# Fitting a minibinder to an acidic surface

How can a binder cover exposed hydrophobic side chains when they lie among carboxylates, which are costly to strip of water? This is the problem posed by the target, a halobacterial output domain-containing protein from Natrialbaceae, whose site mixes valines, prolines and aromatic rings with aspartates and glutamates.

Target sequence: MNTLINADDSSTAVTSAITADWDADTENTPVYAIVFAVAEAEGVDPVDLPPLYETIDPEALNDLLSSRDDSTVATVEFEYAGYAVTVSGEGTVTVRSDSP

The 88-residue starting minibinder: SERVERLLRFYELFKKAREKYPDREELERRLKNLAQALMKPPGFYKKLKEGFKKGEDEEVKEVFEELKKEMSEKDFKEFKELLKKILQ

In silico complex, binder last:
Amino acid sequence: MNTLINADDSSTAVTSAITADWDADTENTPVYAIVFAVAEAEGVDPVDLPPLYETIDPEALNDLLSSRDDSTVATVEFEYAGYAVTVSGEGTVTVRSDSP
Amino acid sequence: SERVERLLRFYELFKKAREKYPDREELERRLKNLAQALMKPPGFYKKLKEGFKKGEDEEVKEVFEELKKEMSEKDFKEFKELLKKILQ
């Protein structure tokens, strides 16, 4: 029962969707959350992933997500290592497999 | 501490990577990715840089003392040199 708390996962049919949290004020940065969530989705060690910096600038990504003002924080979406990665300004990283 | 855990995790990944990617340039490229993920949080990164420059911060000293227990002196020296290179 507890393993099914994460909703009825059969309805999405995408069990490779992984979520992770991030917090810019701690060591759990967006970059950390992305790399480790994608490694988990791929089932490899993070060292086996292509470097994130070849896809998106990690410093720019962390800076964008950690900068806050009165406006609503945007969502960033990109592809990395064959996965669709969505990073919300509210503290969530979602990794979805979209490959055929 | 969380910082010690992060460095130990990086060291474990370094050991795997060294065996998997014998080419030095490729190894360094992949380890830089991990360092950006594991070692660049604010605060600790700053303390590491200061520890290499002016003298050891108490927290950095404790972290390196713990790391020494987990590896040989040769490996520790190699790991410190790698950290210095990729945290620049």

All structures and binding changes here are computed, with none measured in the lab. Each mutant is built from and compared with the baseline, the best design so far.

## Leu13Tyr, Lys20Asn and Arg30Glu

Problem: How do these mutations alter the interaction?

Solution: The predicted interaction is greatly diminished. In the baseline, binder Leu13 rests against target Asp45 and Pro46, Lys20 pairs with target Asp48, and Arg30 hydrogen-bonds to the target backbone at Val47, Asp48 and Leu49. The mutant cannot be placed reliably. Losing two positive charges and adding an acid probably suits this patch poorly, though no single mutation can be blamed.

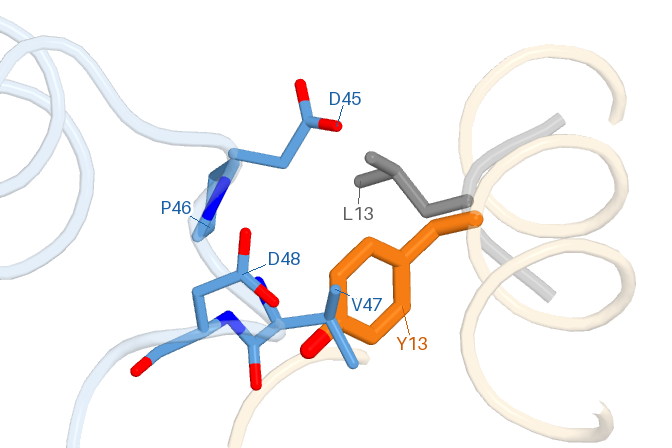
Leu13Tyr, laid onto the baseline pose, with the old side chain gray, the new one orange, and target Asp45, Pro46, Val47 and Asp48 blue. The close-ups each come from a single predicted structure, whose polar contacts are dashed; only those that persist from model to model count as bonds in the text.

## Ala37Leu

Problem: Does Ala37Leu impair binding?

Solution: Yes, predicted binding is impaired. Ala37, on the binder's second helix, sits against target Val35. Leucine's branched hydrocarbon may fit badly here, but the mutant's position is too uncertain to tell.

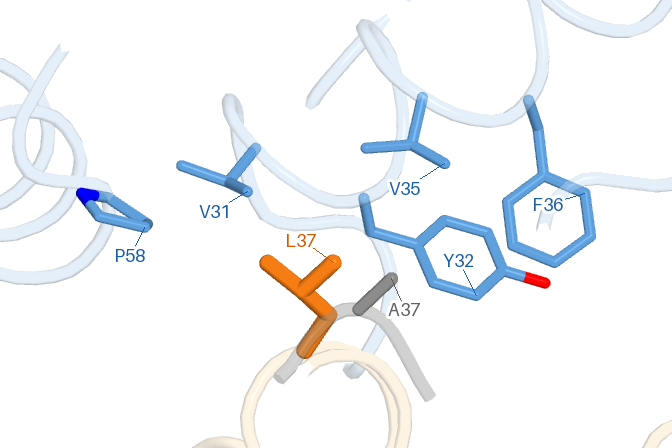
Ala37Leu near target Val31, Tyr32, Val35, Phe36 and Pro58.

## Glu2Ile, Arg29His and Lys40Glu

Problem: Do these mutations make a better binder?

Solution: No, a worse one is predicted, with no dependable pose. Replacing binder Glu2 removes a like charge near target Glu27, but the other mutations remove the salt-bridge partners of target Glu54 and Glu59. Those losses may outweigh any relief.

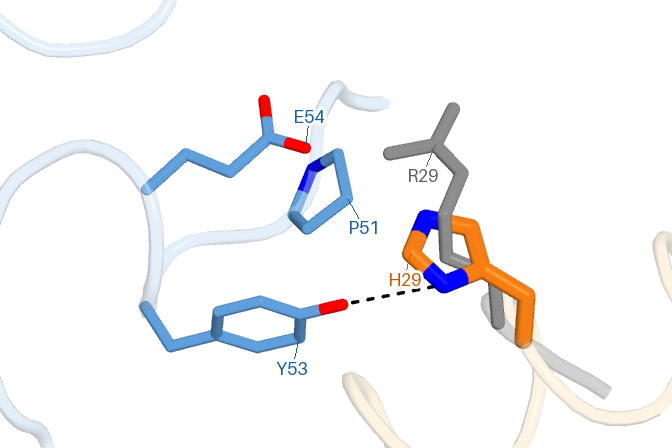
Arg29His beside target Pro51, Tyr53 and Glu54.

## Leu38His

Problem: How does Leu38His alter the interaction?

Solution: The modelled interaction is diminished. Binder Leu38 lies against target Tyr32 and Phe36. The mutant's contacts are unresolved, but polar histidine is plausibly a poorer cover for these rings.

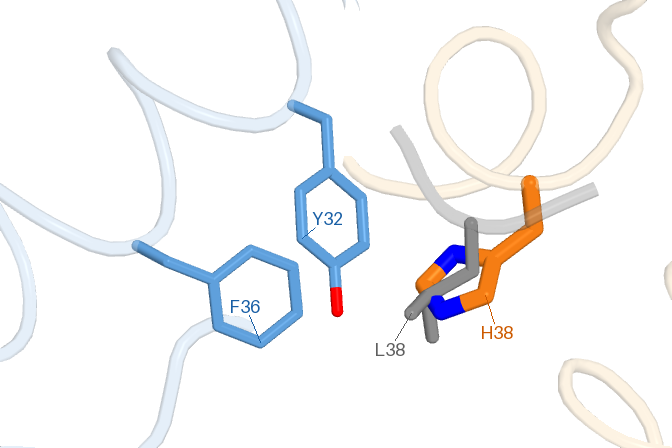
Leu38His with target Tyr32 and Phe36.

## Tyr21Arg

Problem: Does Tyr21Arg impair binding?

Solution: Yes, predicted binding is severely impaired. Tyr21, in a binder loop, hydrogen-bonds to target Asp48. Arginine could in principle pair with that acid, yet no convincing complex emerges, suggesting that charge cannot replace the ring's shape and hydroxyl placement.

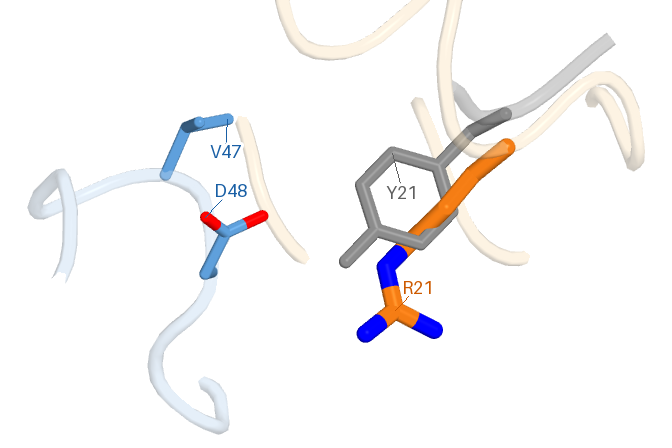
Tyr21Arg beside target Val47 and Asp48.

## Arg29Phe

Problem: Does Arg29Phe make a better binder?

Solution: No, it is predicted to make a worse one. Phenylalanine lies against target Pro51 and Tyr53, but the salt bridge to Glu54 and a hydrogen bond from the binder backbone to Tyr53 disappear. These losses seem to outweigh new contacts from binder Lys20 to target Asp45 and from binder Ala37 to target Val31.

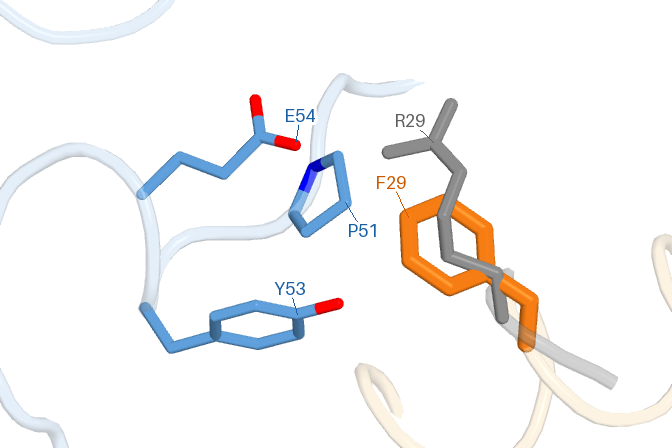
Arg29Phe with target Pro51, Tyr53 and Glu54.

## Ala17Ile, Lys32Met and Gln36Ala

Problem: What do these mutations do to the interaction?

Solution: The computed interaction is much weaker. In the baseline, binder Ala17 meets target Val47, Lys32 leans on target Tyr53, and Gln36 grazes target Val31, Tyr53 and Pro58. Isoleucine might crowd Val47, but three simultaneous changes and an uncertain pose leave the cause open.

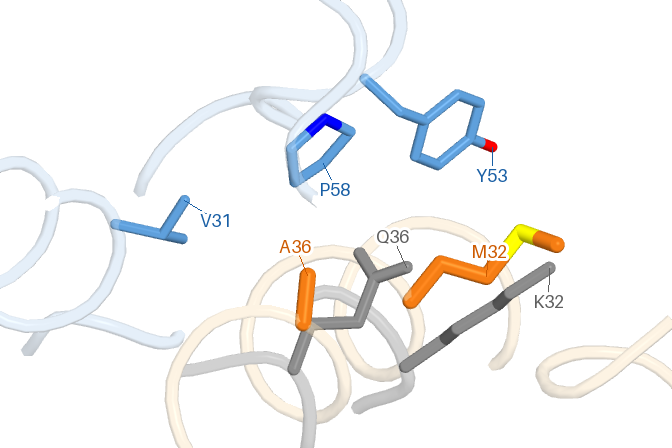
Gln36Ala and Lys32Met near target Val31, Tyr53 and Pro58.

## Arg30Phe

Problem: Does Arg30Phe impair binding?

Solution: Yes, predicted binding falls sharply, and the mutant has no clear placement. Binder Arg30 both contacts target Val47 and hydrogen-bonds to the backbone there. A phenyl ring offers nothing to backbone carbonyls, which probably explains the loss.

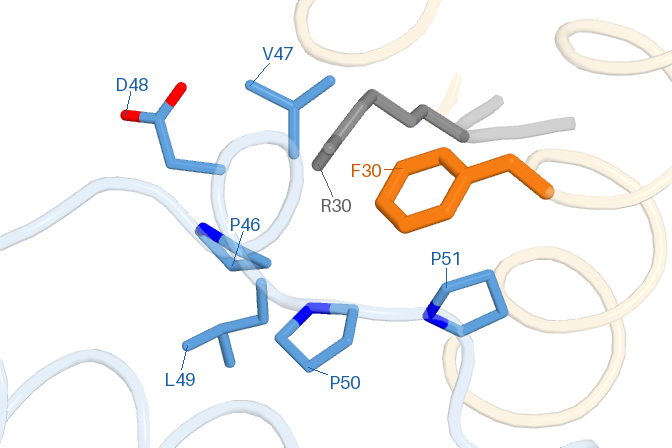
Arg30Phe beside the target stretch from Pro46 to Pro51.

## Lys32Glu

Problem: Does Lys32Glu improve the binder?

Solution: No, predicted binding is worse. Binder Lys32 lies along target Tyr53, whereas glutamate only brushes it. A shorter, negative side chain likely suits this ring and its acidic surroundings less well, although binder Gln36 gains contact with target Pro58.

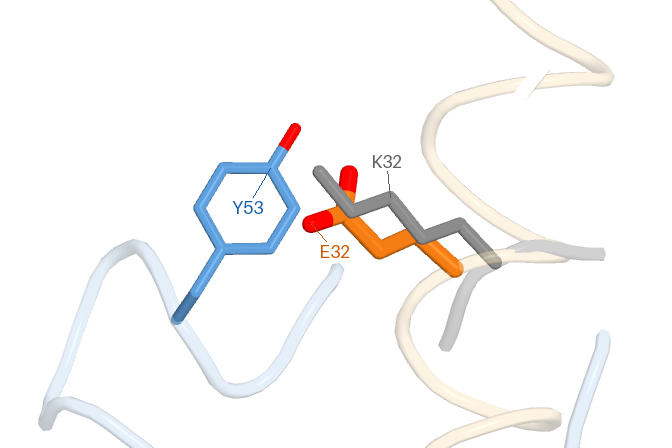
Lys32Glu next to target Tyr53.

## Lys20Gln

Problem: How does Lys20Gln alter the interaction?

Solution: The predicted interaction is diminished. Lys20, on the binder's first helix, forms a salt bridge with target Asp48. Glutamine is polar but neutral, so the charge appears to matter, though the mutant's own contacts are uncertain.

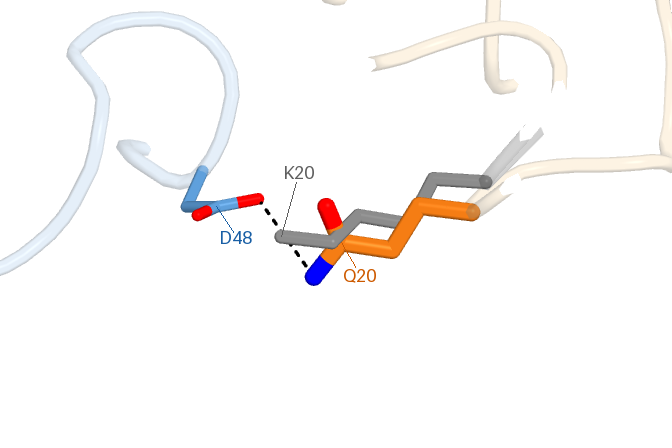
Lys20Gln next to target Asp48.

## Arg6Lys, Lys32Tyr and Leu38Phe

Problem: Do these mutations impair binding?

Solution: Yes, modelled binding suffers. Binder Arg6 hydrogen-bonds to the backbone of target Glu27 and joins Leu38 in covering target Tyr32, while Lys32 contacts target Tyr53. The new rings may be hard to accommodate, but no trustworthy pose is available to test that idea.

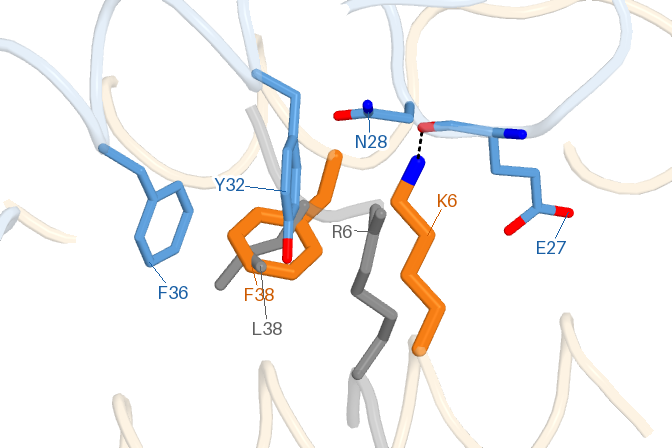
Arg6Lys and Leu38Phe with target Glu27, Asn28, Tyr32 and Phe36.

## Arg9Lys, Leu34Phe and Lys40Ala

Problem: Do these mutations make a better binder?

Solution: No, a worse one is expected. In the baseline, binder Arg9 hydrogen-bonds to target Tyr32, Leu34 nestles against target Pro46 and Val47, and Lys40 pairs with target Glu59. Phenylalanine may overfill the leucine's space, but the mutant docks ambiguously and the effects cannot be separated.

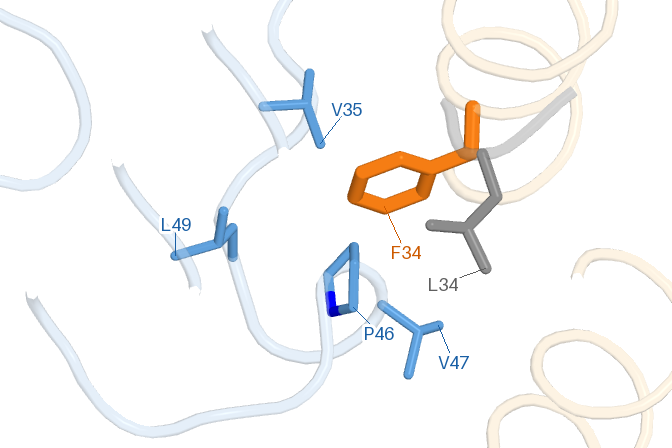
Leu34Phe among target Val35, Pro46, Val47 and Leu49.

## Pro42Gly

Problem: How does Pro42Gly alter the interaction?

Solution: The predicted interaction is greatly enhanced, and this mutant replaces the starting design as the baseline. Pro42, in a binder loop, has no lasting target contact, and glycine only skims target Glu59. The benefit is probably indirect, with a freer backbone letting the binder settle differently.

Binder Lys20 gains a salt bridge to target Asp45, Tyr21 meets target Val47, and Lys40 hydrogen-bonds to the backbone of target Ala24. Binder Glu2 no longer holds its charge close to target Glu27, while Leu13 loses contact with target Pro46.

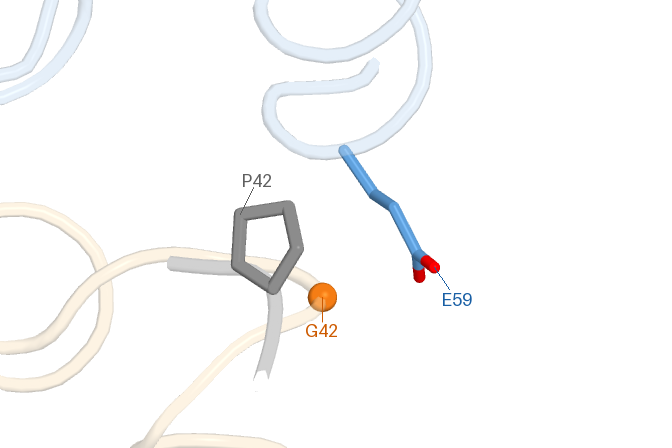
Pro42Gly near target Glu59, with the old binder laid onto the new pose.

## Tyr21His, Arg29Ile and Pro41Tyr

Problem: Do these mutations impair binding?

Solution: Yes, predicted binding is far poorer, with no reliable pose. Binder Pro41 fits against target Val31, Pro58 and Glu59, where tyrosine may be too bulky. The mutant also gives up Arg29's salt bridge to target Glu54 and changes the ring serving target Val47 and Asp48, so any of the three could contribute.

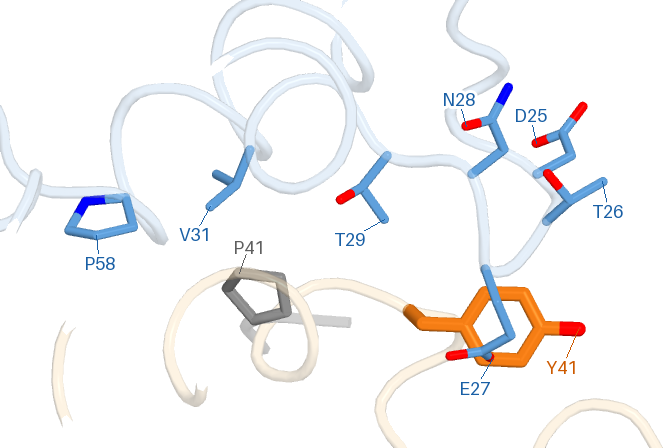
Pro41Tyr, laid onto the baseline pose, near target Asp25 through Thr29, Val31 and Pro58.

## Glu5Arg

Problem: Does Glu5Arg make a better binder?

Solution: No, predicted binding is about the same, and the baseline keeps Glu5. Neither side chain at this first-helix position touches the target consistently. Extra positive charge apparently achieves little without a partner.

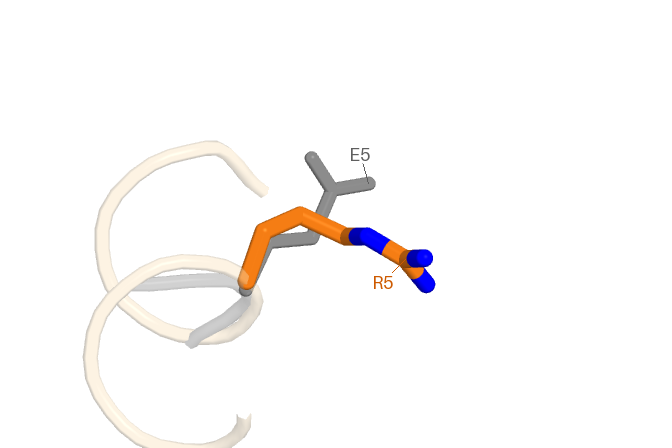
Glu5Arg, with no target residue close enough to be drawn.

## Gln36Arg, Ala37Asp and Lys40Ala

Problem: How do these mutations alter the interaction?

Solution: The computed interaction is much stronger, and this mutant becomes the baseline. The pose shifts, and binder Arg36 lies against target Tyr53, which glutamine only grazed. Where binder Ala37 touched target Val35, Asp37 contacts target Leu52 and hydrogen-bonds to the backbone of Leu52 and Tyr53. Backbone NH groups can satisfy a carboxylate, which may explain how an acid fits this acidic surface.

Binder Ala40 rests on target Pro58 and Glu59, replacing lysine's contacts with target Ala24, Glu27 and Thr29. Target Glu27 also loses bonds to binder Arg3 and Arg6 but gains a salt bridge with binder Arg9. The credit belongs to the three mutations together.

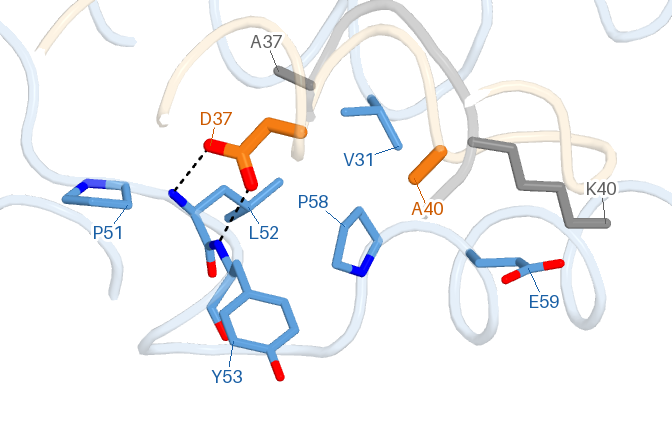
Ala37Asp and Lys40Ala near target Leu52, Tyr53, Pro58 and Glu59, with the old binder laid onto the new pose.

## Arg9His

Problem: Does Arg9His impair binding?

Solution: No, predicted binding is left essentially intact, and the baseline keeps Arg9. Arginine pairs with target Glu27, hydrogen-bonds to target Asn28 and touches target Tyr32 and Phe36. Histidine merely rests against Glu27, which now also has binder Glu5's like charge nearby. The contacts do not explain this tolerance.

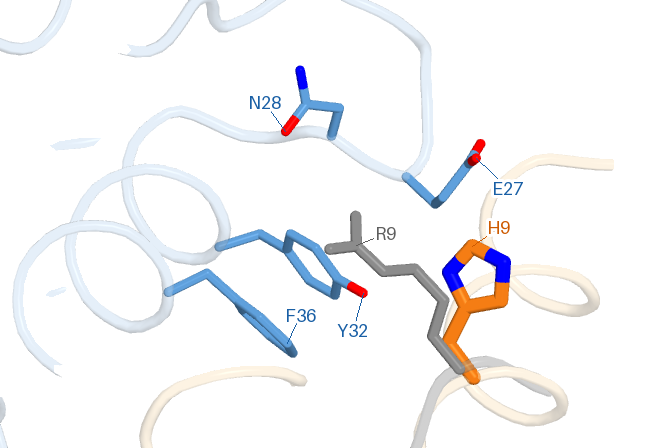
Arg9His with target Glu27, Asn28, Tyr32 and Phe36.

## What this target wants

The best design carries Gln36Arg, Ala37Asp, Lys40Ala and Pro42Gly. Its interface is modelled with confidence, and it is predicted to bind far better than the start.

Final sequence: SERVERLLRFYELFKKAREKYPDREELERRLKNLARDLMAPGGFYKKLKEGFKKGEDEEVKEVFEELKKEMSEKDFKEFKELLKKILQ

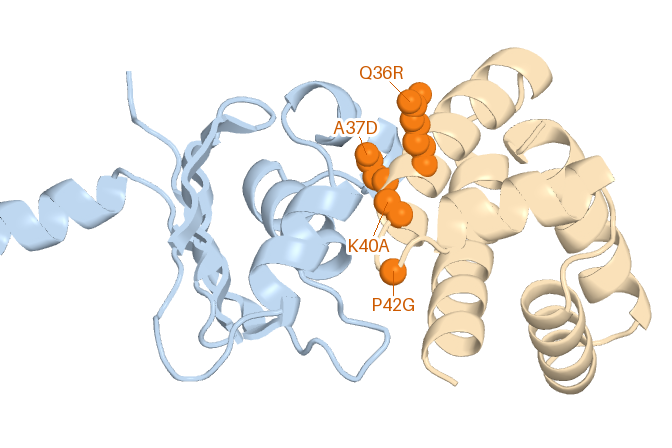
The final complex, with the target pale blue, the binder pale orange and side chains that differ from the start as orange spheres.

Around target Asp45 to Asp48, the predictions favor a positive charge at binder position 20, tyrosine at 21 and arginine's hydrogen-bond donors at 30, with Leu13, Ala17 and Leu34 supplying nonpolar contact alongside. They also favor binder Leu38 against target Tyr32, and the long, basic Arg29 and Lys32 over phenylalanine and glutamate, respectively. These preferences come from mutants of the starting design.

The predicted gains come from glycine at binder loop position 42 and from Arg36, Asp37 and Ala40 as a set, which covers target Tyr53 and Pro58 and bonds to exposed backbone. Binder positions 5 and 9 tolerate arginine and histidine, respectively.

The predictions argue against neutralizing binder Lys20, replacing Arg29 or Arg30 with a phenyl ring, and placing arginine at 21, leucine at 37 or histidine at 38. They favor matching each side chain to a local partner over simply adding positive charge or hydrophobic bulk.